# Substitutions in a minibinder against a Portibacter M10 metallopeptidase

The target was a peptidase M10 metallopeptidase domain-containing protein from Portibacter.

Target sequence: MKTIALSFSAFYVLIHFASCNKDLGFFEKEYPGVESELWEYYEEFEFQAEKRGLTLDLSNLKVNGEISEIEEPGVAGSCQYGSAINNHITIDKTFWDRSSNLNKEFVVFHELGHCVLFRGHDESQNSNGLCLSIMRSGIGTCIDAYSDANRESYLNELFVDLD

Starting binder sequence: MIDYDPDDPSLSPRTRELYRKLRERMERNLNLPPFELDGETIYGVVGGASDKGIEKIPGVVKLSPDSSVSEYWMTEAAFQKFLARQ

A model of the two together, with the target as the first chain:
Amino acid sequence: MKTIALSFSAFYVLIHFASCNKDLGFFEKEYPGVESELWEYYEEFEFQAEKRGLTLDLSNLKVNGEISEIEEPGVAGSCQYGSAINNHITIDKTFWDRSSNLNKEFVVFHELGHCVLFRGHDESQNSNGLCLSIMRSGIGTCIDAYSDANRESYLNELFVDLD
Amino acid sequence: MIDYDPDDPSLSPRTRELYRKLRERMERNLNLPPFELDGETIYGVVGGASDKGIEKIPGVVKLSPDSSVSEYWMTEAAFQKFLARQ
């Protein structure tokens, strides 16, 4: 937001101070214990939950997240929780680096589905063999179908118990 | 572990009801809290397929063959080794 009343010198200083912050992260919610590249997807998950009547604060819930190499072949992400540990998602670094923003969202939301919504895998598919759930095991058949056009249907299914 | 508080008065009635449902799901997925067995505390962890090496730690028992969501029971010593690998 430009401040019309600011002098030219004061406006210059404010722009320089703001540019020392992260670009998109200047207005981005921070999540301690979560790698910063994941923050926009955590915030989007909270937003999509809120639209469906569920208020979540993933930072207060201490849902940790990292991007690192997963040694098991074909595994794009994992979720872990239990006694005396914070819930923790991991997204495979190699998968992350080659993925579109929609593919990144799909896998992050899949792992948050495990770690926040406590869902298991859901192998449901339509009569054409198209998967119906972000929670399907194996990402290859569903993630290719995840698009702007059908995203809302998948998100409705992800949060199905919230309606 | 997430503490969904369905009695938090700062939350809407709808969110409190949904927290109750989520807590119930979590309790189904993790069958046993920490418990005492023969003078040892046994810890429970639900984990994903990425932890192939966890089964090799002495004192870890896997309760589910499903690699996508698996529950592990651990002695105290095994749990400390598990934490060190994280």

All structures and effects on binding below were computed, and are best read as plausible estimates rather than measurements.

1. Leu18→Tyr, in the binder's first helix, was predicted to be strongly deleterious relative to the starting design. Leucine had rested against the target's Leu54 and Leu162. Tyrosine kept Leu54, exchanged Leu162 for Leu56 and Val116, and hydrogen-bonded to the Val116 backbone. The binder shifted, however, and its Met1 lost a backbone hydrogen bond to target Ile85. The larger ring probably could not fit without displacing contacts elsewhere. The starting sequence remained the working design.

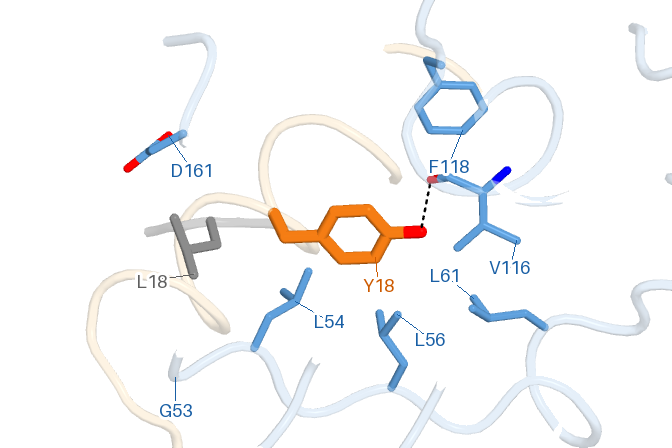
Leu18→Tyr, with the old side chain in gray, the new one in orange and target residues, including Leu54, Leu56 and Val116, in blue. These views use one predicted model apiece and draw its polar contacts as dashes; the text goes by what most predictions agree on, which may be fewer bonds.

2. The design with Lys21→Phe/Val69→Ile was far inferior by the score and was dropped. Lys21, in the first helix, had made no consistent contact, and the loop residue Val69 had only grazed target His114. The substituted binder could not be placed reliably on the target. Such sparse contacts did not explain the loss, and neither substitution could be blamed individually.

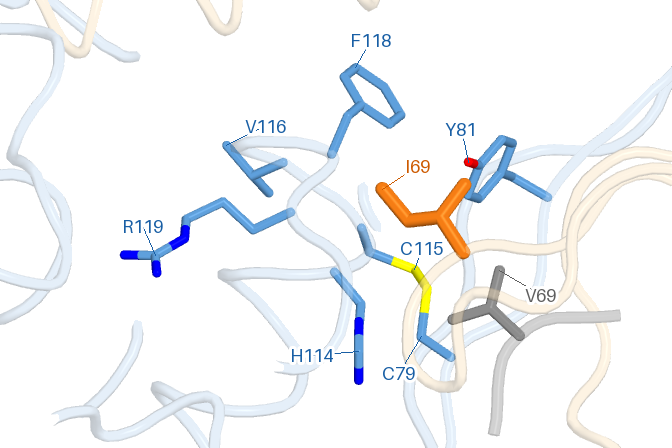
Val69→Ile, overlaid on the working design's pose, with target His114, Cys115 and Arg119.

3. Arg14→Lys was predicted to be neutral and was not adopted. Either side chain lay against target Gly53 from the first helix, suggesting that one long, positively charged residue could stand in for the other. Elsewhere, the salt bridge between binder Arg25 and target Asp161 disappeared at no evident cost.

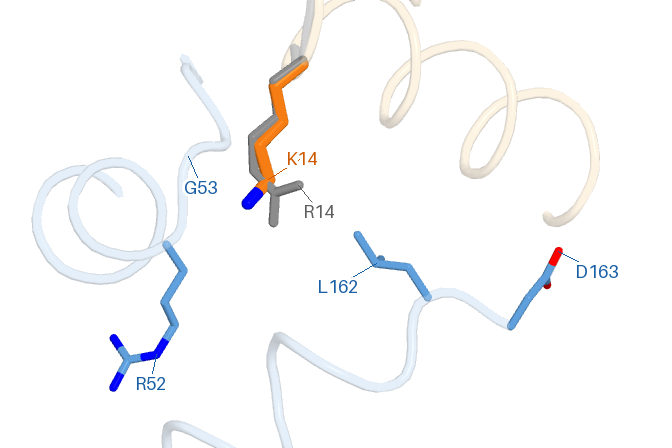
Arg14→Lys beside target Arg52, Gly53, Leu162 and Asp163.

4. With Asp3→Leu, in the N-terminal loop, the modelled interface deteriorated sharply. Aspartate had brushed target Leu61, and leucine made only glancing contact with Leu61, Asn87 and Phe118. Meanwhile, the binder's neighbouring Ile2 lost its contacts with target Val63 and Asn87, including a backbone hydrogen bond. The added hydrophobic group apparently found little to bury itself against and may have unsettled the loop. Asp3 was retained.

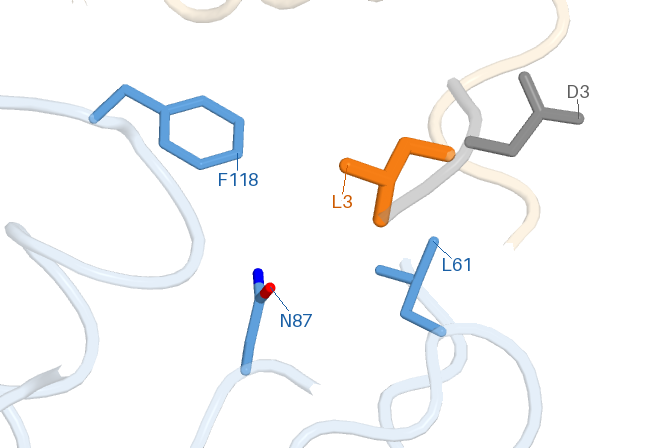
Asp3→Leu near target Leu61, Asn87 and Phe118.

5. Pro65→Asp left predicted binding essentially unchanged. Neither residue at this loop position engaged the target consistently, which probably explained why a rigid ring could give way to a charged side chain. Binder Met1 gained a contact with target Tyr81, but the substitution was not carried forward.

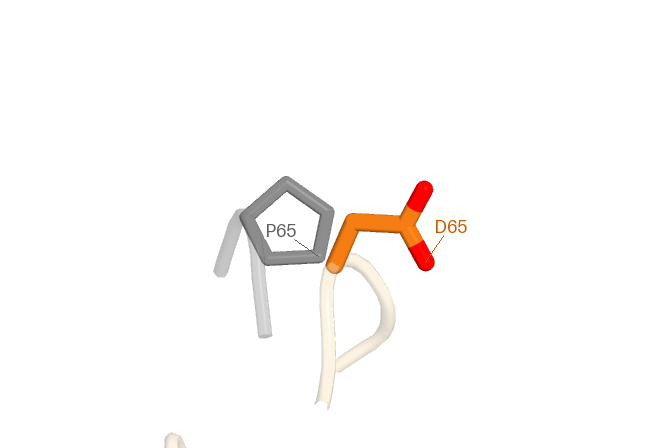
Pro65→Asp in the binder, with no target residue near enough to be drawn.

6. The Leu30→Lys design was predicted to bind much more weakly and was set aside. Leu30, in the loop after the first helix, had lain against target Gly82. With lysine there, no dependable arrangement of the complex emerged. The substitution replaced a branched hydrocarbon with a flexible, charged chain, but the small original contact did not account for so large an effect.

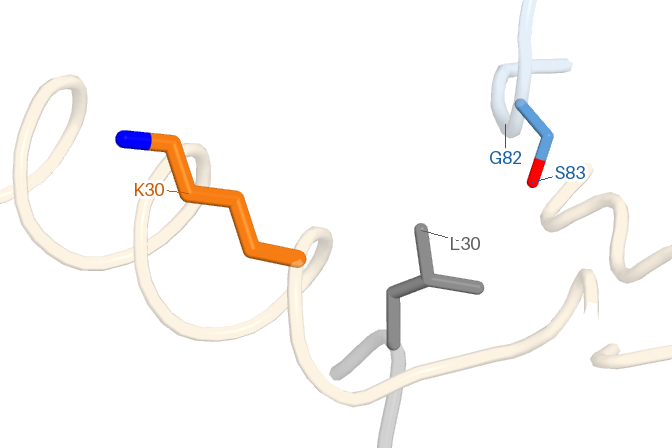
Leu30→Lys, superimposed on the working design's pose, beside target Gly82 and Ser83.

7. Arg14→Trp/Lys21→Asn was predicted to be highly deleterious. Arg14 had touched target Gly53, whereas Lys21 had lacked a regular partner, and the position of the new binder was uncertain. The pair removed positive charge from the first helix and introduced both a bulky indole and a residue of low helix propensity. Any of these might have contributed, and neither substitution was kept.

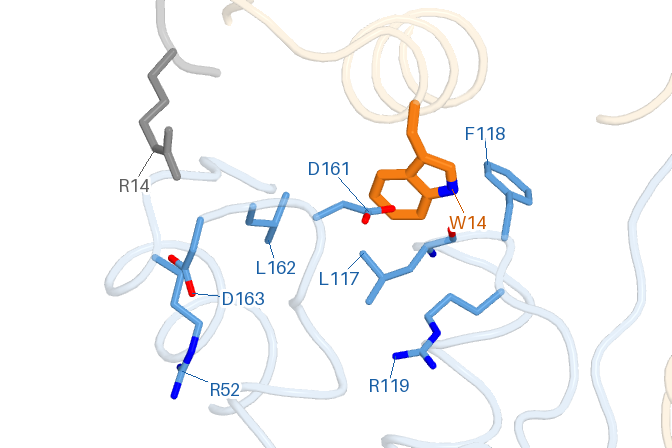
Arg14→Trp, overlaid on the working design's pose, with target Arg52, Asp161, Leu162 and Asp163.

8. Thr15→Gln/Met26→Lys, both in the first helix, gave a design that was inferior by the score and was not retained. Thr15 had hydrogen-bonded to the backbones of target Gly53 and Thr55 and to the Thr55 side chain. Glutamine still touched Thr55 but made none of these bonds. Lys26 preserved methionine's contact with target Phe118, reached Tyr81 and hydrogen-bonded to Asn87. The binder moved, and its Met1 parted from target Gly82 and Ile85. Loss of threonine's short-range polar network was a plausible cause, although the substitutions were not tested separately.

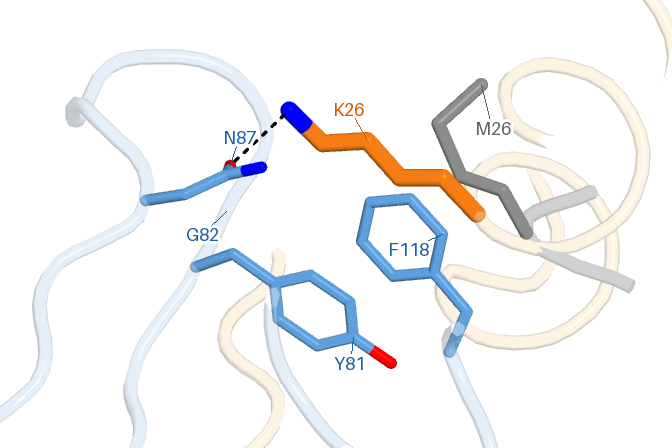
Met26→Lys among target Tyr81, Gly82, Asn87 and Phe118.

9. The modelled interface deteriorated severely with Gly47→Val. This glycine, in the binder's second strand, had lightly touched target Cys79 and Gln80, next to the backbone pairing of binder Val46 with target Tyr81. The valine design had no well-defined binding mode. A branched side chain may have lacked room where the two backbones approached, and glycine stayed in the working design.

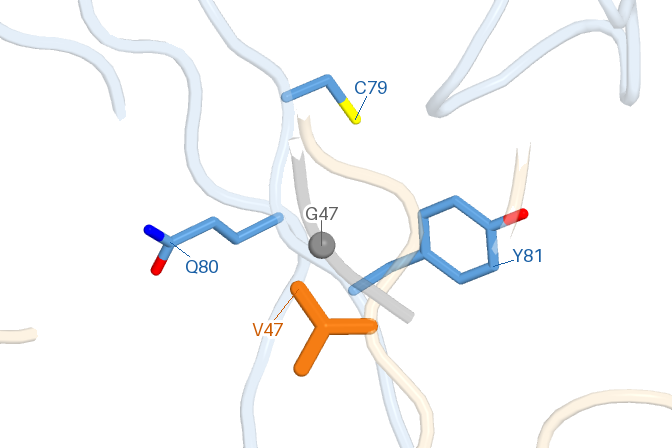
Gly47→Val next to target Cys79, Gln80 and Tyr81.

10. Gly44→Leu, in the same strand, was neutral by the score. Glycine had skimmed target Gly82 and Ser83, while leucine hydrogen-bonded to Ser83 through its backbone. The binder repositioned, bringing its Arg25 and Asn31 against target Tyr81 but giving up N-terminal contacts with target Leu61, Gly82 and Ile85. Gains and losses seemed to cancel, and the working design was unchanged.

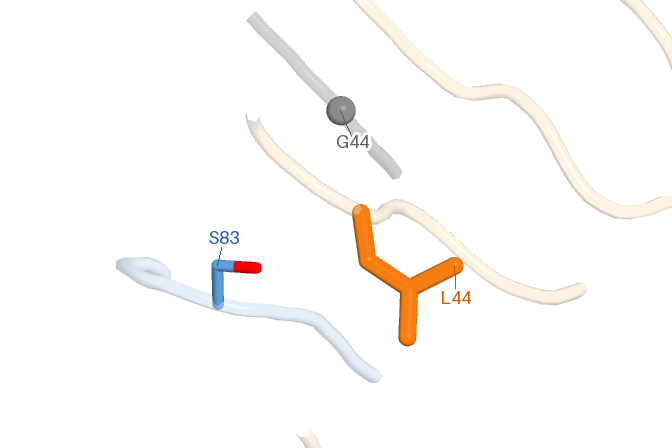
Gly44→Leu alongside target Ser83.

11. The Phe82→Ile design was predicted to bind about as tightly as the working design and did not replace it. From the second helix, phenylalanine had covered target Gln80 and Ile85, whereas the smaller isoleucine scarcely reached Gln80. Binder Leu83 took up contact with Ile85, perhaps compensating. Once again, the salt bridge from binder Arg25 to target Asp161 was lost without apparent penalty.

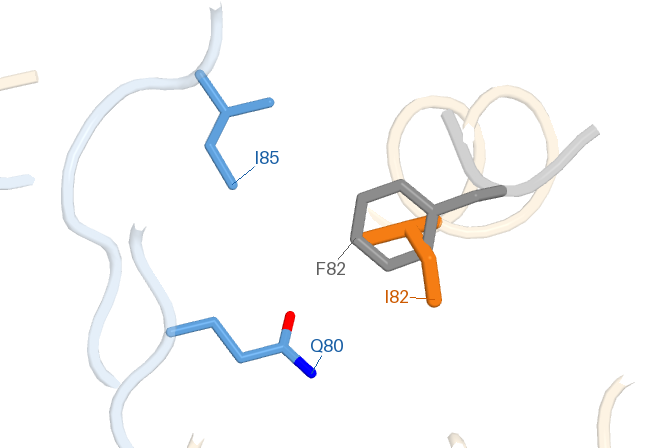
Phe82→Ile with target Gln80 and Ile85.

12. Arg25→Ile was predicted to be markedly deleterious and was discarded. Arginine had extended from the first helix to hydrogen-bond with the backbone of target Leu117, lie against Phe118 and pair with Asp161. With isoleucine, the binder found no reliable placement. Since the salt bridge had appeared dispensable in designs 3 and 11, arginine's reach and its hydrogen bond to the backbone were the more likely requirements. A short, nonpolar side chain could supply neither.

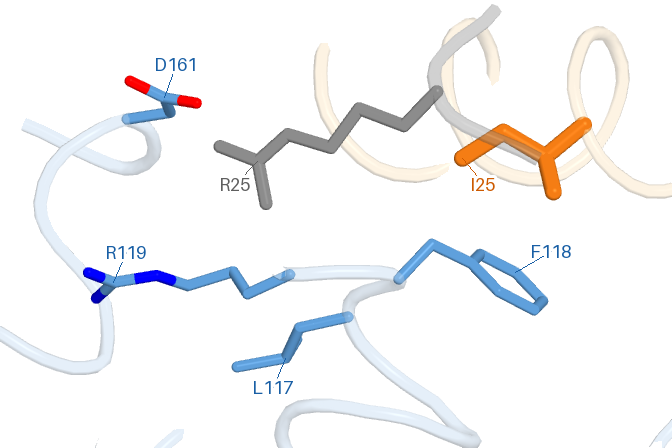
Arg25→Ile, superimposed on the working design's pose, near target Leu117, Phe118 and Asp161.

13. Much weaker binding was predicted for Lys21→Leu/Val46→Glu. Leu21 gained contact with target Phe118, and Glu46 preserved valine's backbone pairing and packing with target Tyr81. The losses lay at the binder's N-terminus, where Met1 left target Gly82 and Ile2 lost its contact with target Val116 and its hydrogen bond to Asn87. A carboxylate beside the aromatic ring may have been unfavourable, or Leu21 may have altered how the helix sat. The pair could not distinguish these possibilities and was not kept.

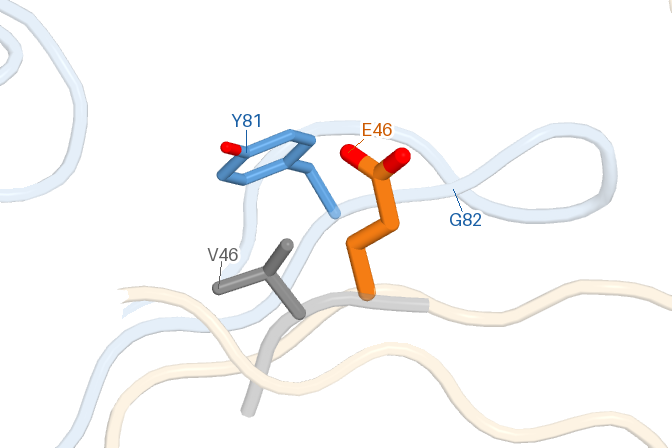
Val46→Glu beside target Tyr81 and Gly82.

14. Leu30→Val was far inferior by the score, so leucine remained. As with lysine, the complex could not be modelled with confidence. Hydrophobic character alone was evidently insufficient near target Gly82. Valine's shorter, β-branched side chain may have suited the loop poorly, but there were no trustworthy new contacts to confirm this.

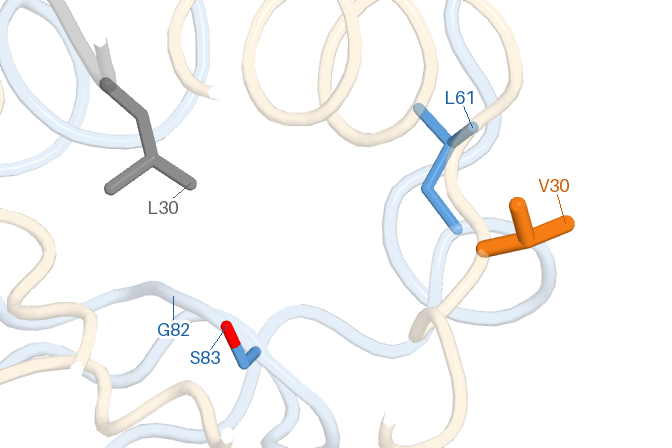
Leu30→Val, overlaid on the working design's pose, with target Leu61, Gly82 and Ser83.

15. Met1→Ser/Met26→Lys was predicted to be beneficial, and this became the working design. Ser1 gave up methionine's packing against target Gly82 but kept the backbone hydrogen bond with Ile85. Lys26 still lay against target Phe118, presumably through its methylene chain, and binder Ser68 gained a backbone pairing with target His121. Both positions thus accepted polar residues while retaining contacts, though neither could be credited alone. The presence of Lys26 here suggested that the decline in design 8 arose from Gln15 or from that particular combination.

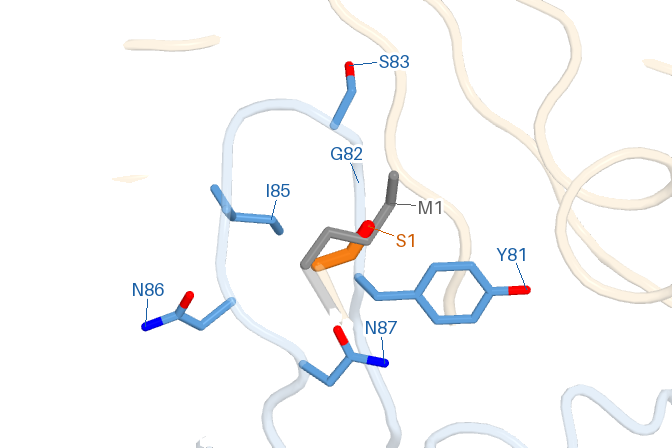
Met1→Ser near target Gly82, Ser83, Ile85 and Asn87.

16. With Leu30→Arg added, the binder was predicted to bind more tightly, and the substitution was kept. Leucine had contacted target Gly82 and Ser83 in the working design, while arginine merely brushed Tyr81. The gains appeared elsewhere: binder Ser1 met target Ser83 and hydrogen-bonded through its backbone to Asn87, and binder Lys21 settled against target Leu162. Binder Ile2 lost its contacts with target Val63 and Asn87, so their loss was unlikely to be the whole explanation for design 4. Arginine's benefit seemed indirect, and its own contacts did not explain the contrast with lysine and valine, which had been tried before Ser1 and Lys26 were present.

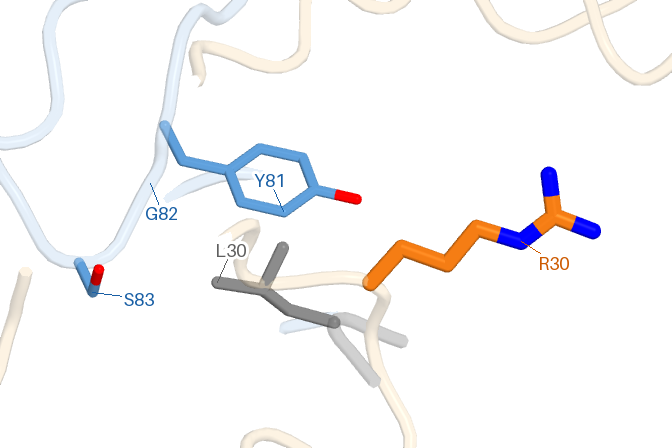
Leu30→Arg beside target Tyr81, Gly82 and Ser83.

The best design overall carried Met1→Ser/Met26→Lys/Leu30→Arg. It was superior to the starting design by the score, and its interface was predicted with confidence.

Final binder sequence: SIDYDPDDPSLSPRTRELYRKLRERKERNRNLPPFELDGETIYGVVGGASDKGIEKIPGVVKLSPDSSVSEYWMTEAAFQKFLARQ

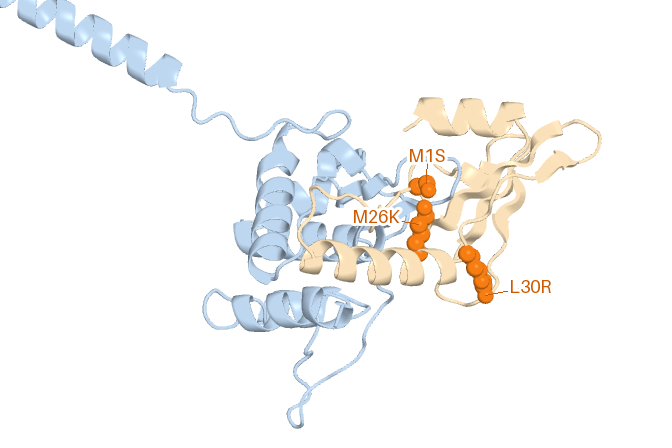
The whole final complex, with the target in pale blue, the binder in pale orange and the side chains that differ from the start as orange spheres.

Taken together, the predictions favoured a binder that covered the target's hydrophobic residues while hydrogen-bonding to the adjacent backbone. Binder Ile2 and Tyr4 supplied aliphatic and aromatic surface against target Leu56, Leu61, Val116 and Phe118. From the first helix, Leu18, Tyr19 and Leu22 covered target Leu54, Leu117 and Leu162. That helix fared best with a small hydroxyl-bearing residue at position 15 and with arginine at 25, both directed at the target backbone. Position 14 accepted either arginine or lysine, and position 26 offered a long, flexible chain to target Phe118.

A second region relied on backbone pairing, with binder Val46 bonded to target Tyr81, binder Asn31 to target Ser83, and binder Ser1 to target Gly82 and Ile85. The binder's hydrophobic Val45 and Phe79 supported it by resting on that same Ile85. Arginine was favoured at position 30 in the presence of Ser1 and Lys26.

The predictions argued against tyrosine at binder position 18, leucine at 3, isoleucine at 25 and valine in place of Gly47, and against lysine or valine at 30 in the starting background. Replacing Thr15 or Lys21, or introducing Trp14, Glu46 or Ile69, also warranted caution, although that evidence came only from paired substitutions.